The starting design is an antibody Fv set against a lysine- and arginine-rich face of a DUF951 domain-containing protein. The structures are modeled, so every effect on binding is a prediction rather than a measurement.

Target: MDVQVGDILLMKKPHPCGERQFSVGRVGMDFRIRCTGCGREVMIPRAKVERNIKKIFRNGEEVEKNPPKPSQDSSI

Starting design: VH: QVQLVQSGAEVKKPGASVKVSCKASGYTFDDWYINWVRQAPGQGLEWMGDILIDDGDTQYDKKFQGRVTMTRDTSISTAYMELSRLRSDDTAVYYCARSQWISEEKFGMDVWGQGTTVTVSS VL: DIQMTQSPSFLSASVGDRVTITCRASQGISYSLAWYQQKPEKAPKRLIYAASNLSSGVPSRFSGSGSGTEFTLTISSLQPEDFATYYCQQEYTNYLTFGQGTKLEIK

Modelled complex:
């Protein structure tokens, strides 16, 4: 999944404060994300974060979670 | 009060299917996911899979892939687990348990159903 | 899949003893580990989440520690109601796994 630092993630599950949007501060095998509602920052395993992403916003626009990979069938 | 109440005991023959229900109350059902865990007599706990209630997304342990289907009906706050092509070694107590992914970083299954005994015998 | 191995499989102890149960993961799981207590014919009860945090209503004699691949559950002064089977469980991945269990029996 293509998640970048600075993205806003809309999650399938809310933070306890009720907010579903998180900003991404770090990517890797763990993500550092911050609840946009209350500002709490957490370190969560990549697999947990990625499964719970509903939408990704980058520079204010929704981006595709799993963009198509370049084709290897360019025989022409 | 948060509660998960499961359907009653089942007796099945090999080759049949079983569908166990798990009715949630006392919390916002759509905001959690439901795990299914079984325990054969005298054995340990075995995770079968889970379902994210919001969109119905499922993950199954490879042991059960192809035989298990997990569903939910949000209108009645109920999750279901169906296991097909039953064998005698599917005899177990089947539990549902809820979990959340980020609530104060609470991992694990905090509320469990009472369990449903499924007996598979010829 | 991440394999979880508990040690010991059986433990015999007396009321008042300090007991320690270990759980080892086949790969690093950070702090993504829970401990459960199960009594006969009952559903499991979560004791510890995120390796070291005590669940609500769990007595303070229970504690958890560890990170990465090695984790411990400690009961500082064993009580009669603590004789049960204990399970560790990882949730670092989306495919959860339990340890095989540790049966704690009265000596």
């Amino acid at each position: 999944m293509d998640v970048q630092v600075g993205d806003i993630l809309l999650m399938k599950k809310p933070h306890p404060c009720g907010e579903r949007q998180f900003s991404v501060g770090r990517v890797g095998m763990d993500f550092r994300i911050r609840c946009t509602g209350c500002g709490r920052e957490v370190m969560i395993p990549r697999a947990k974060v990625e499964r719970n992403i509903k939408k990704i916003f980058r520079n204010g626009e929704e981006v595709e979670k799993n963009p198509p990979k370049p084709s290897q069938d360019s025989s022409i | 009060q948060v509660q998960l109440v499961q359907s009653g005991a089942e007796v099945k023959k090999p080759g049949a299917s079983v569908k166990v229900s798990c009715k949630a109350s006392g919390y916002t059902f759509d905001d959690w996911y439901i795990n299914w865990v079984r325990q054969a007599p005298g054995q340990g706990l075995e995770w079968m899979g889970d379902i994210l209630i919001d969109d119905g997304d499922t993950q199954y342990d490879k042991k059960f892939q192809g035989r298990v289907t997990m569903t939910r009906d949000t209108s009645i706050s109920t999750a279901y687990m169906e296991l097909s092509r039953l064998r005698s070694d599917d005899t177990a107590v089947y539990y549902c348990a809820r979990s959340q992914w980020i609530s104060e970083e609470k991992f694990g299954m905090d509320v469990w159903g009472q369990g449903t005994t499924v007996t598979v015998s010829s | 899949d991440i394999q979880m191995t508990q040690s010991p499989s059986f433990l015999s102890a007396s009321v008042g003893d300090r007991v320690t149960i270990t759980c080892r993961a086949s790969q690093g799981i950070s702090y993504s580990l829970a401990w459960y207590q199960q009594k006969p014919e009952k559903a499991p009860k979560r004791l510890i989440y995120a390796a070291s945090n005590l669940s609500s209503g769990v007595p303070s004699r229970f504690s958890g520690s560890g990170s990465g691949t090695e984790f411990t559950l400690t009961i500082s002064s064993l009580q009669p109601e603590d004789f049960a089977t204990y399970y560790c469980q990882q949730e670092y991945t989306n495919y959860l796994t339990f340890g095989q269990g540790t049966k704690l029996e009265i000596k």

Binder residues are marked HC (heavy chain) or LC (light chain) and numbered sequentially along each chain; unmarked residues are the target's. HC Asp31 forms a salt bridge with Arg20, HC Asp55 with Lys12, and HC Asp50 and HC Asp57 with Arg51. HC Trp101 and HC Ile102 cover a hydrophobic patch including Met11, Phe22 and Ile44, while CDR-L3 meets Pro45 and the helix bearing Ala47, Lys48 and Arg51. Each candidate is made from the parent sequence, the best design so far.

## Candidate 1

In CDR-H3, HC Glu105 has no steady target contact; in CDR-L3, LC Asn94 hydrogen-bonds to the Ala47 backbone and rests against Ala47 and Arg51. What does HC E105H/LC N94H do?

Result: It scores below the parent sequence. No reliable pose emerges, and neither mutation can be singled out.

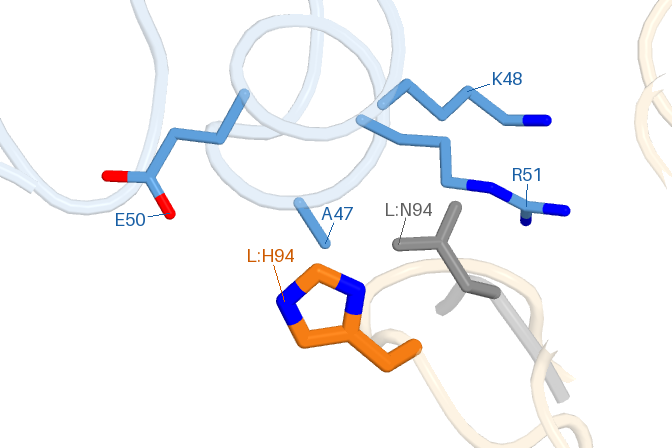
LC N94H is shown with the old side chain gray, the new one orange, and target Ala47, Lys48, Glu50 and Arg51 blue. The close-ups each come from a single predicted structure, whose polar contacts are dashed; a bond that most other predictions lack is treated as absent in the text.

## Candidate 2

HC Asp54 in CDR-H2 only grazes Lys12, Lys13 and Lys54. Does lengthening it with HC D54E matter?

Result: The candidate is predicted to bind more tightly and becomes the parent sequence. HC Glu54 forms a salt bridge with Lys54, probably helped by its extra methylene, though contacts also shift elsewhere.

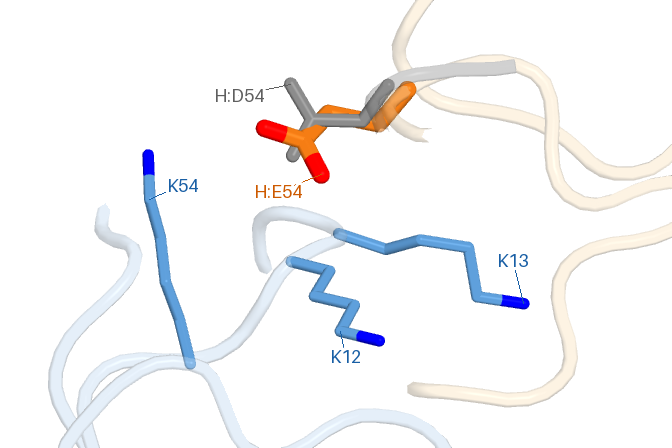
HC D54E is shown with target Lys12, Lys13 and Lys54.

## Candidate 3

HC E104R reverses the charge of a CDR-H3 residue that brushes Val42. What follows?

Result: It scores level with the parent sequence, which stays. Arginine also just brushes Val42, suggesting that neither charge finds a partner.

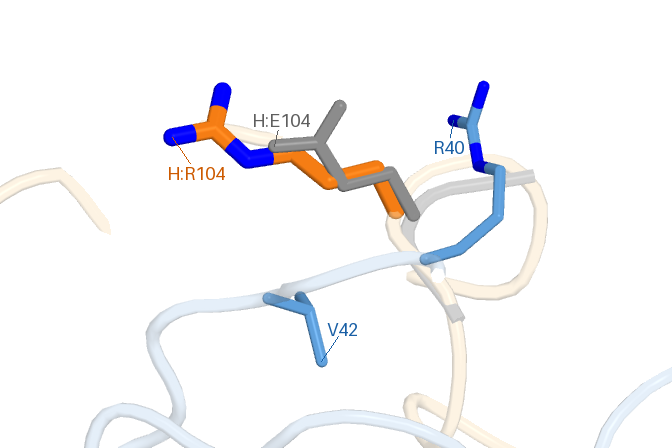
HC E104R appears with target Arg40 and Val42.

## Candidate 4

LC N94D turns the amide bonded to the Ala47 backbone into a carboxylate. How does it fare?

Result: Predicted binding is far weaker, and the complex cannot be placed reliably. A negative charge seems unwelcome here, despite nearby Arg51.

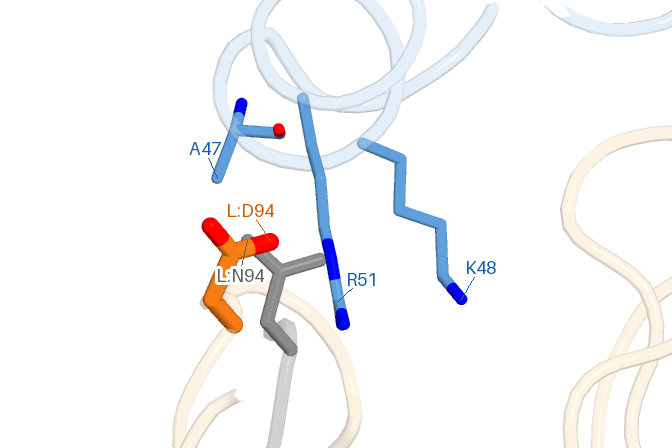
LC N94D is drawn with target Ala47, Lys48 and Arg51.

## Candidate 5

HC Asp50 in CDR-H2 pairs with Arg51, and LC Tyr92 in CDR-L3 lies against Pro45. What comes of HC D50Y/LC Y92N?

Result: The pair scores far below the parent sequence, without a dependable pose. Losing the salt bridge, the ring against proline, or both could be responsible.

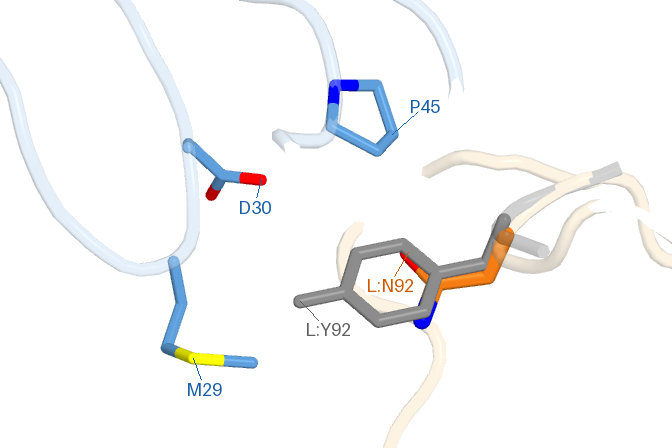
LC Y92N, laid onto the earlier design's pose, is shown with target Met29, Asp30 and Pro45.

## Candidate 6

HC Leu52 in CDR-H2 now leans on Lys12 and Lys13 in a target loop. What happens with HC L52D?

Result: This candidate scores above the parent sequence and replaces it. HC Asp52 makes a salt bridge with Lys13; a carboxylate likely suits two lysines better than a hydrocarbon does.

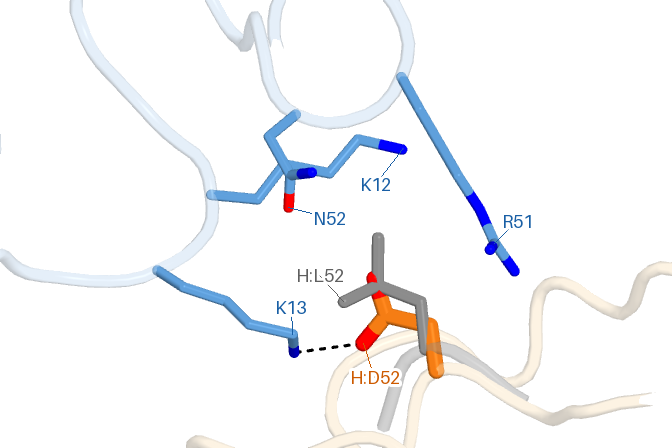
HC L52D appears with target Lys12, Lys13, Arg51 and Asn52.

## Candidate 7

In this parent sequence, HC Glu54 only skims Lys12, Lys13 and Arg20. What does reverting it with HC E54D do?

Result: Predicted binding is about the same, and glutamate stays. Aspartate skims Lys13; length may matter less with HC Asp52 nearby.

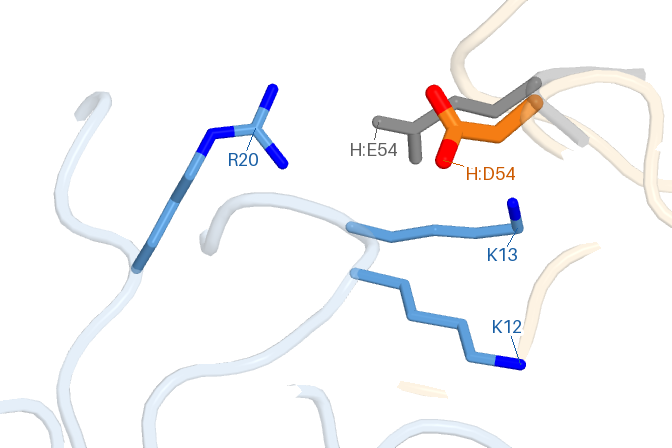
HC E54D is shown with target Lys12, Lys13 and Arg20.

## Candidate 8

HC D50W/K106V replaces an acid paired with Arg51 and a CDR-H3 lysine that grazes Pro16. How does it compare?

Result: It is predicted to bind far more weakly. Tryptophan lies against Arg51 without the salt bridge, and LC Asn94 loses its hold on Ala47. Both candidates lacking HC Asp50 fall sharply, which suggests that acid matters, although neither isolates it.

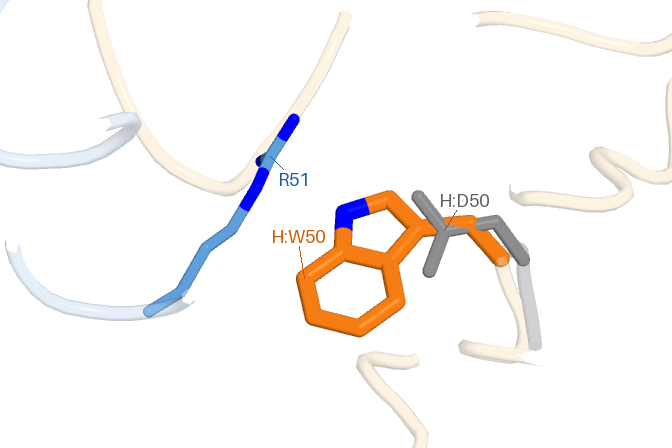
HC D50W is drawn with target Arg51.

## Candidate 9

HC Asp30 in CDR-H1 makes glancing contact with Lys13. Does removing its charge with HC D30T matter?

Result: The candidate scores alongside the parent sequence and is set aside. Threonine is just as peripheral, which may explain the tie.

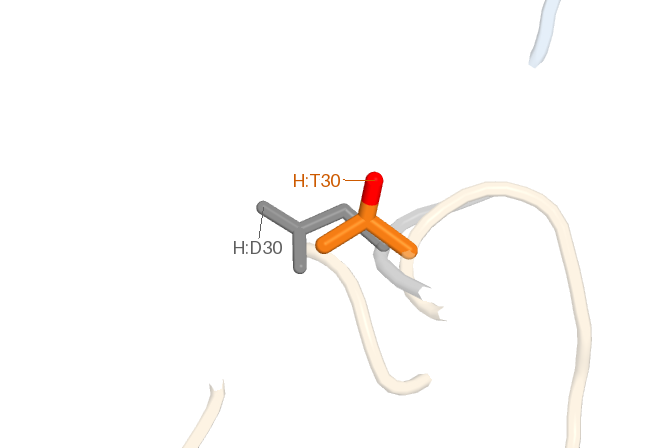
HC D30T is shown with no target residue close enough to draw.

## Candidate 10

LC N94K puts a long, positive side chain where asparagine meets Ala47 and Arg51. What is the effect?

Result: Predicted binding hardly changes, so asparagine stays. Lysine merely grazes Ala47, giving up the hydrogen bond. New contacts elsewhere, including a salt bridge from HC Glu54 to Lys13, may compensate.

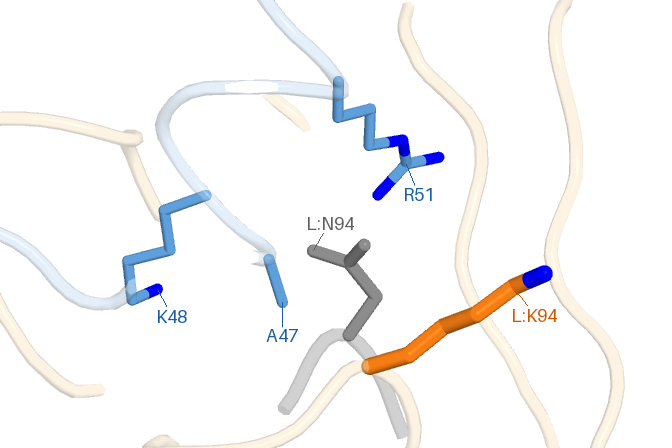
LC N94K appears with target Ala47, Lys48 and Arg51.

## Candidate 11

HC Trp101 in CDR-H3 spreads over Met11, Lys13, Phe22, Ile33, Ile44, Val49 and Asn52. What happens when HC W101S shrinks it?

Result: It scores about even with the parent sequence, which is kept. Serine touches Lys48 and hydrogen-bonds to Asn52, while HC Ile102 also reaches Asn52. These contacts may offset the lost ring.

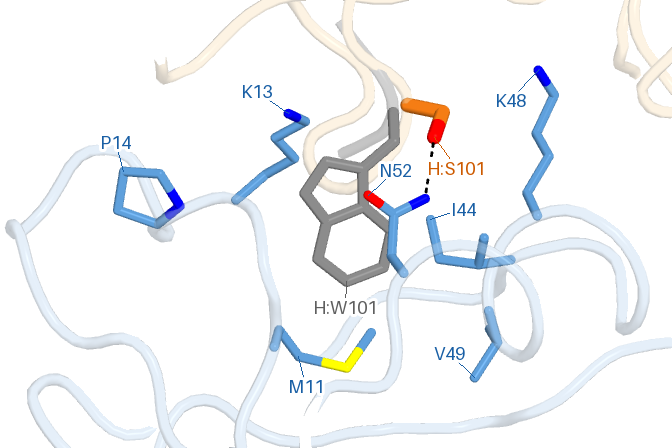
HC W101S is shown with target Met11, Lys13, Pro14, Ile44, Lys48, Val49 and Asn52.

## Candidate 12

LC N94I swaps the amide bonded to Ala47 for a branched hydrocarbon. Where does it land?

Result: It scores below the parent sequence. Isoleucine still rests on Ala47 and Arg51, without the hydrogen bond. Since lysine loses that bond harmlessly, the cost may come from holding a branched, nonpolar group against the backbone.

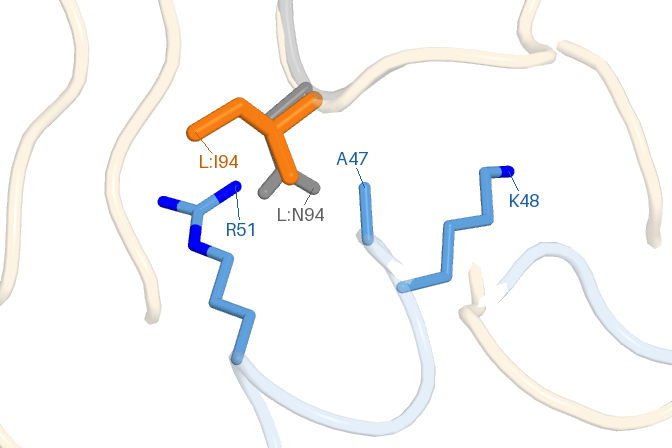
LC N94I is drawn with target Ala47, Lys48 and Arg51.

## Candidate 13

LC Glu91 in CDR-L3 now touches Lys48 only lightly. What does removing its side chain with LC E91G do?

Result: The candidate is predicted to bind more weakly. Glycine makes a backbone hydrogen bond to Lys48, but HC Tyr33 loses its bond to Asn52. A looser loop or lost attraction to Lys48 could contribute.

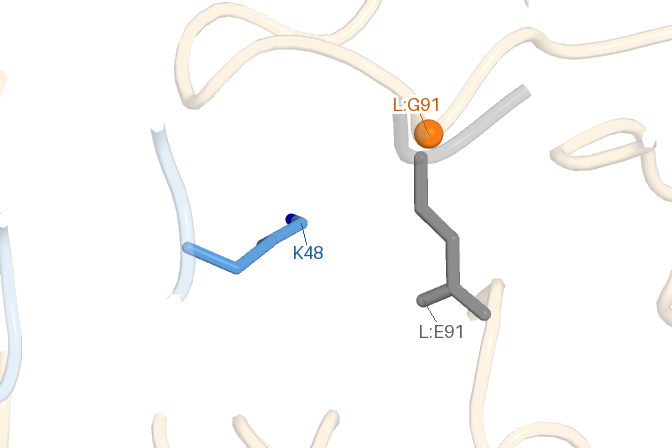
LC E91G appears with target Lys48.

## Candidate 14

HC Ile53 in CDR-H2 just reaches Lys13. Does moving its branch point with HC I53L matter?

Result: The two score alike, and isoleucine stays. Leucine makes the same marginal contact, so shape probably counts for little here.

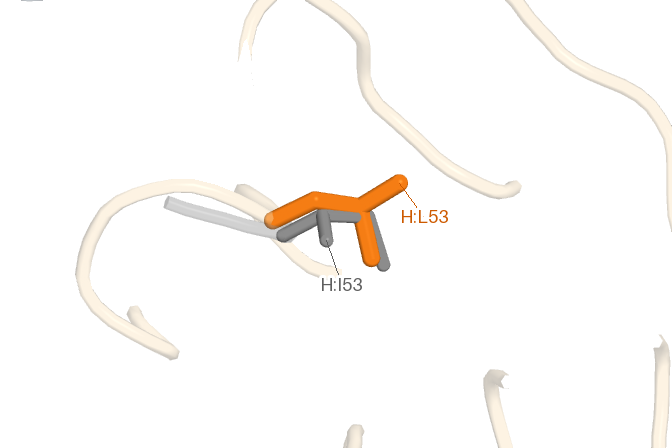
HC I53L is shown with no target residue within drawing range.

## Candidate 15

LC N94W/L96Q replaces the asparagine bonded to Ala47 and a CDR-L3 leucine that brushes Lys48. How does the pair fare?

Result: It is predicted to bind more tightly, and both mutations are carried forward. LC Trp94 only grazes Ala47 and Lys48, and LC Gln96 brushes Lys48. The benefit may be indirect, as HC Asp57 gains a backbone hydrogen bond to Arg51 and HC Trp101 settles against Lys48.

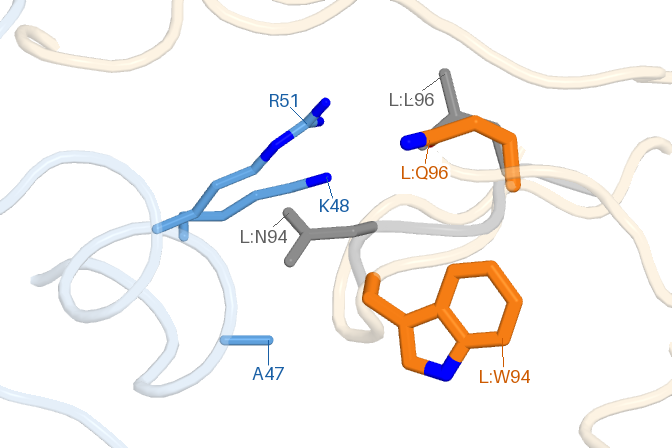
LC N94W/L96Q is drawn with target Ala47, Lys48 and Arg51.

## Candidate 16

LC Q96L restores leucine where glutamine brushes Lys48, keeping LC Trp94. What follows?

Result: The reversion scores below the parent sequence. Leucine has no steady target contact, the HC Glu54 bridge to Lys54 disappears, and LC Thr93 loses its backbone bond to Lys48. Glutamine may help position the loop beside that lysine.

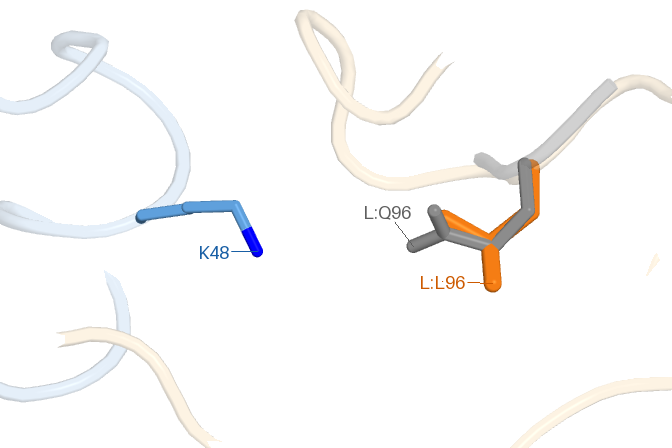
LC Q96L appears with target Lys48.

## Candidate 17

LC W94N restores asparagine where tryptophan grazes Ala47 and Lys48, keeping LC Gln96. How does it compare?

Result: Predicted binding is weaker. The Ala47 hydrogen bond returns, but backbone bonds from HC Asp30 to Lys13 and HC Asp57 to Arg51 are lost. Each LC mutation thus helps in the other's presence, though tryptophan's own contacts do not explain why.

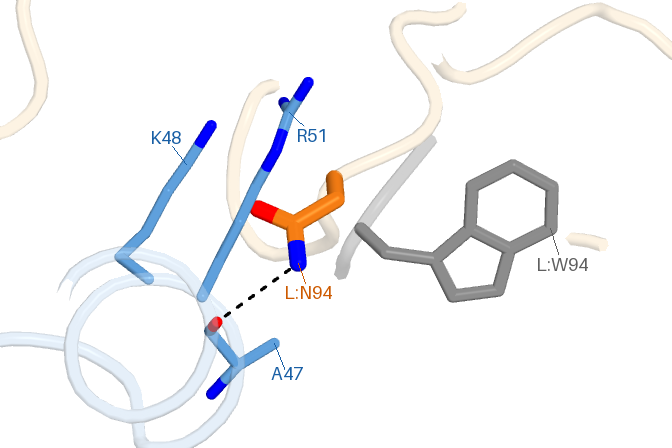
LC W94N is shown with target Ala47, Lys48 and Arg51.

## What the predictions favor

The best design is candidate 15, which carries HC L52D/D54E and LC N94W/L96Q. It scores far above the start, with a moderately confident modeled interface.

Final design: VH: QVQLVQSGAEVKKPGASVKVSCKASGYTFDDWYINWVRQAPGQGLEWMGDIDIEDGDTQYDKKFQGRVTMTRDTSISTAYMELSRLRSDDTAVYYCARSQWISEEKFGMDVWGQGTTVTVSS VL: DIQMTQSPSFLSASVGDRVTITCRASQGISYSLAWYQQKPEKAPKRLIYAASNLSSGVPSRFSGSGSGTEFTLTISSLQPEDFATYYCQQEYTWYQTFGQGTKLEIK

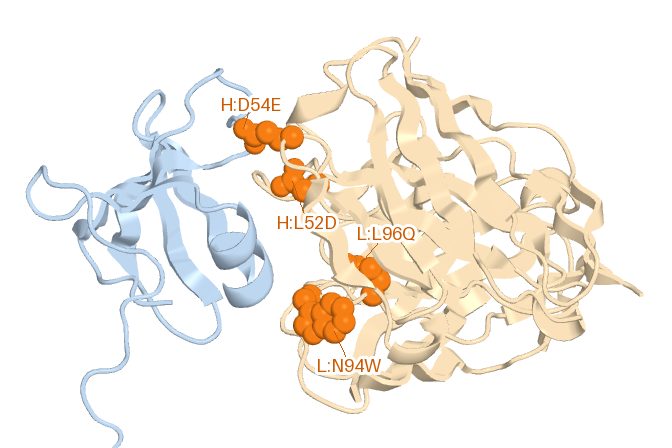
The whole final complex shows the target in pale blue, the binder in pale orange, and side chains that differ from the start as orange spheres.

The predictions favor acidic HC loops facing the target's basic residues: HC Asp31 at Arg20, HC Asp50 and HC Asp57 at Arg51, HC Asp52 at Lys12 and Lys13, and HC Asp55 at Lys12. HC Glu54 can reach Lys54, although aspartate scores similarly once HC Asp52 is present. HC Trp101 and HC Ile102 cover the hydrophobic patch, with serine tolerated at HC position 101.

In CDR-L3, they favor LC Trp94 together with polar LC Gln96, keeping LC Glu91 by Lys48 and LC Tyr92 on Pro45. Avoid aspartate or isoleucine at LC position 94, glycine at LC position 91 and, on the evidence of paired mutations only, bulky aromatics in place of HC Asp50.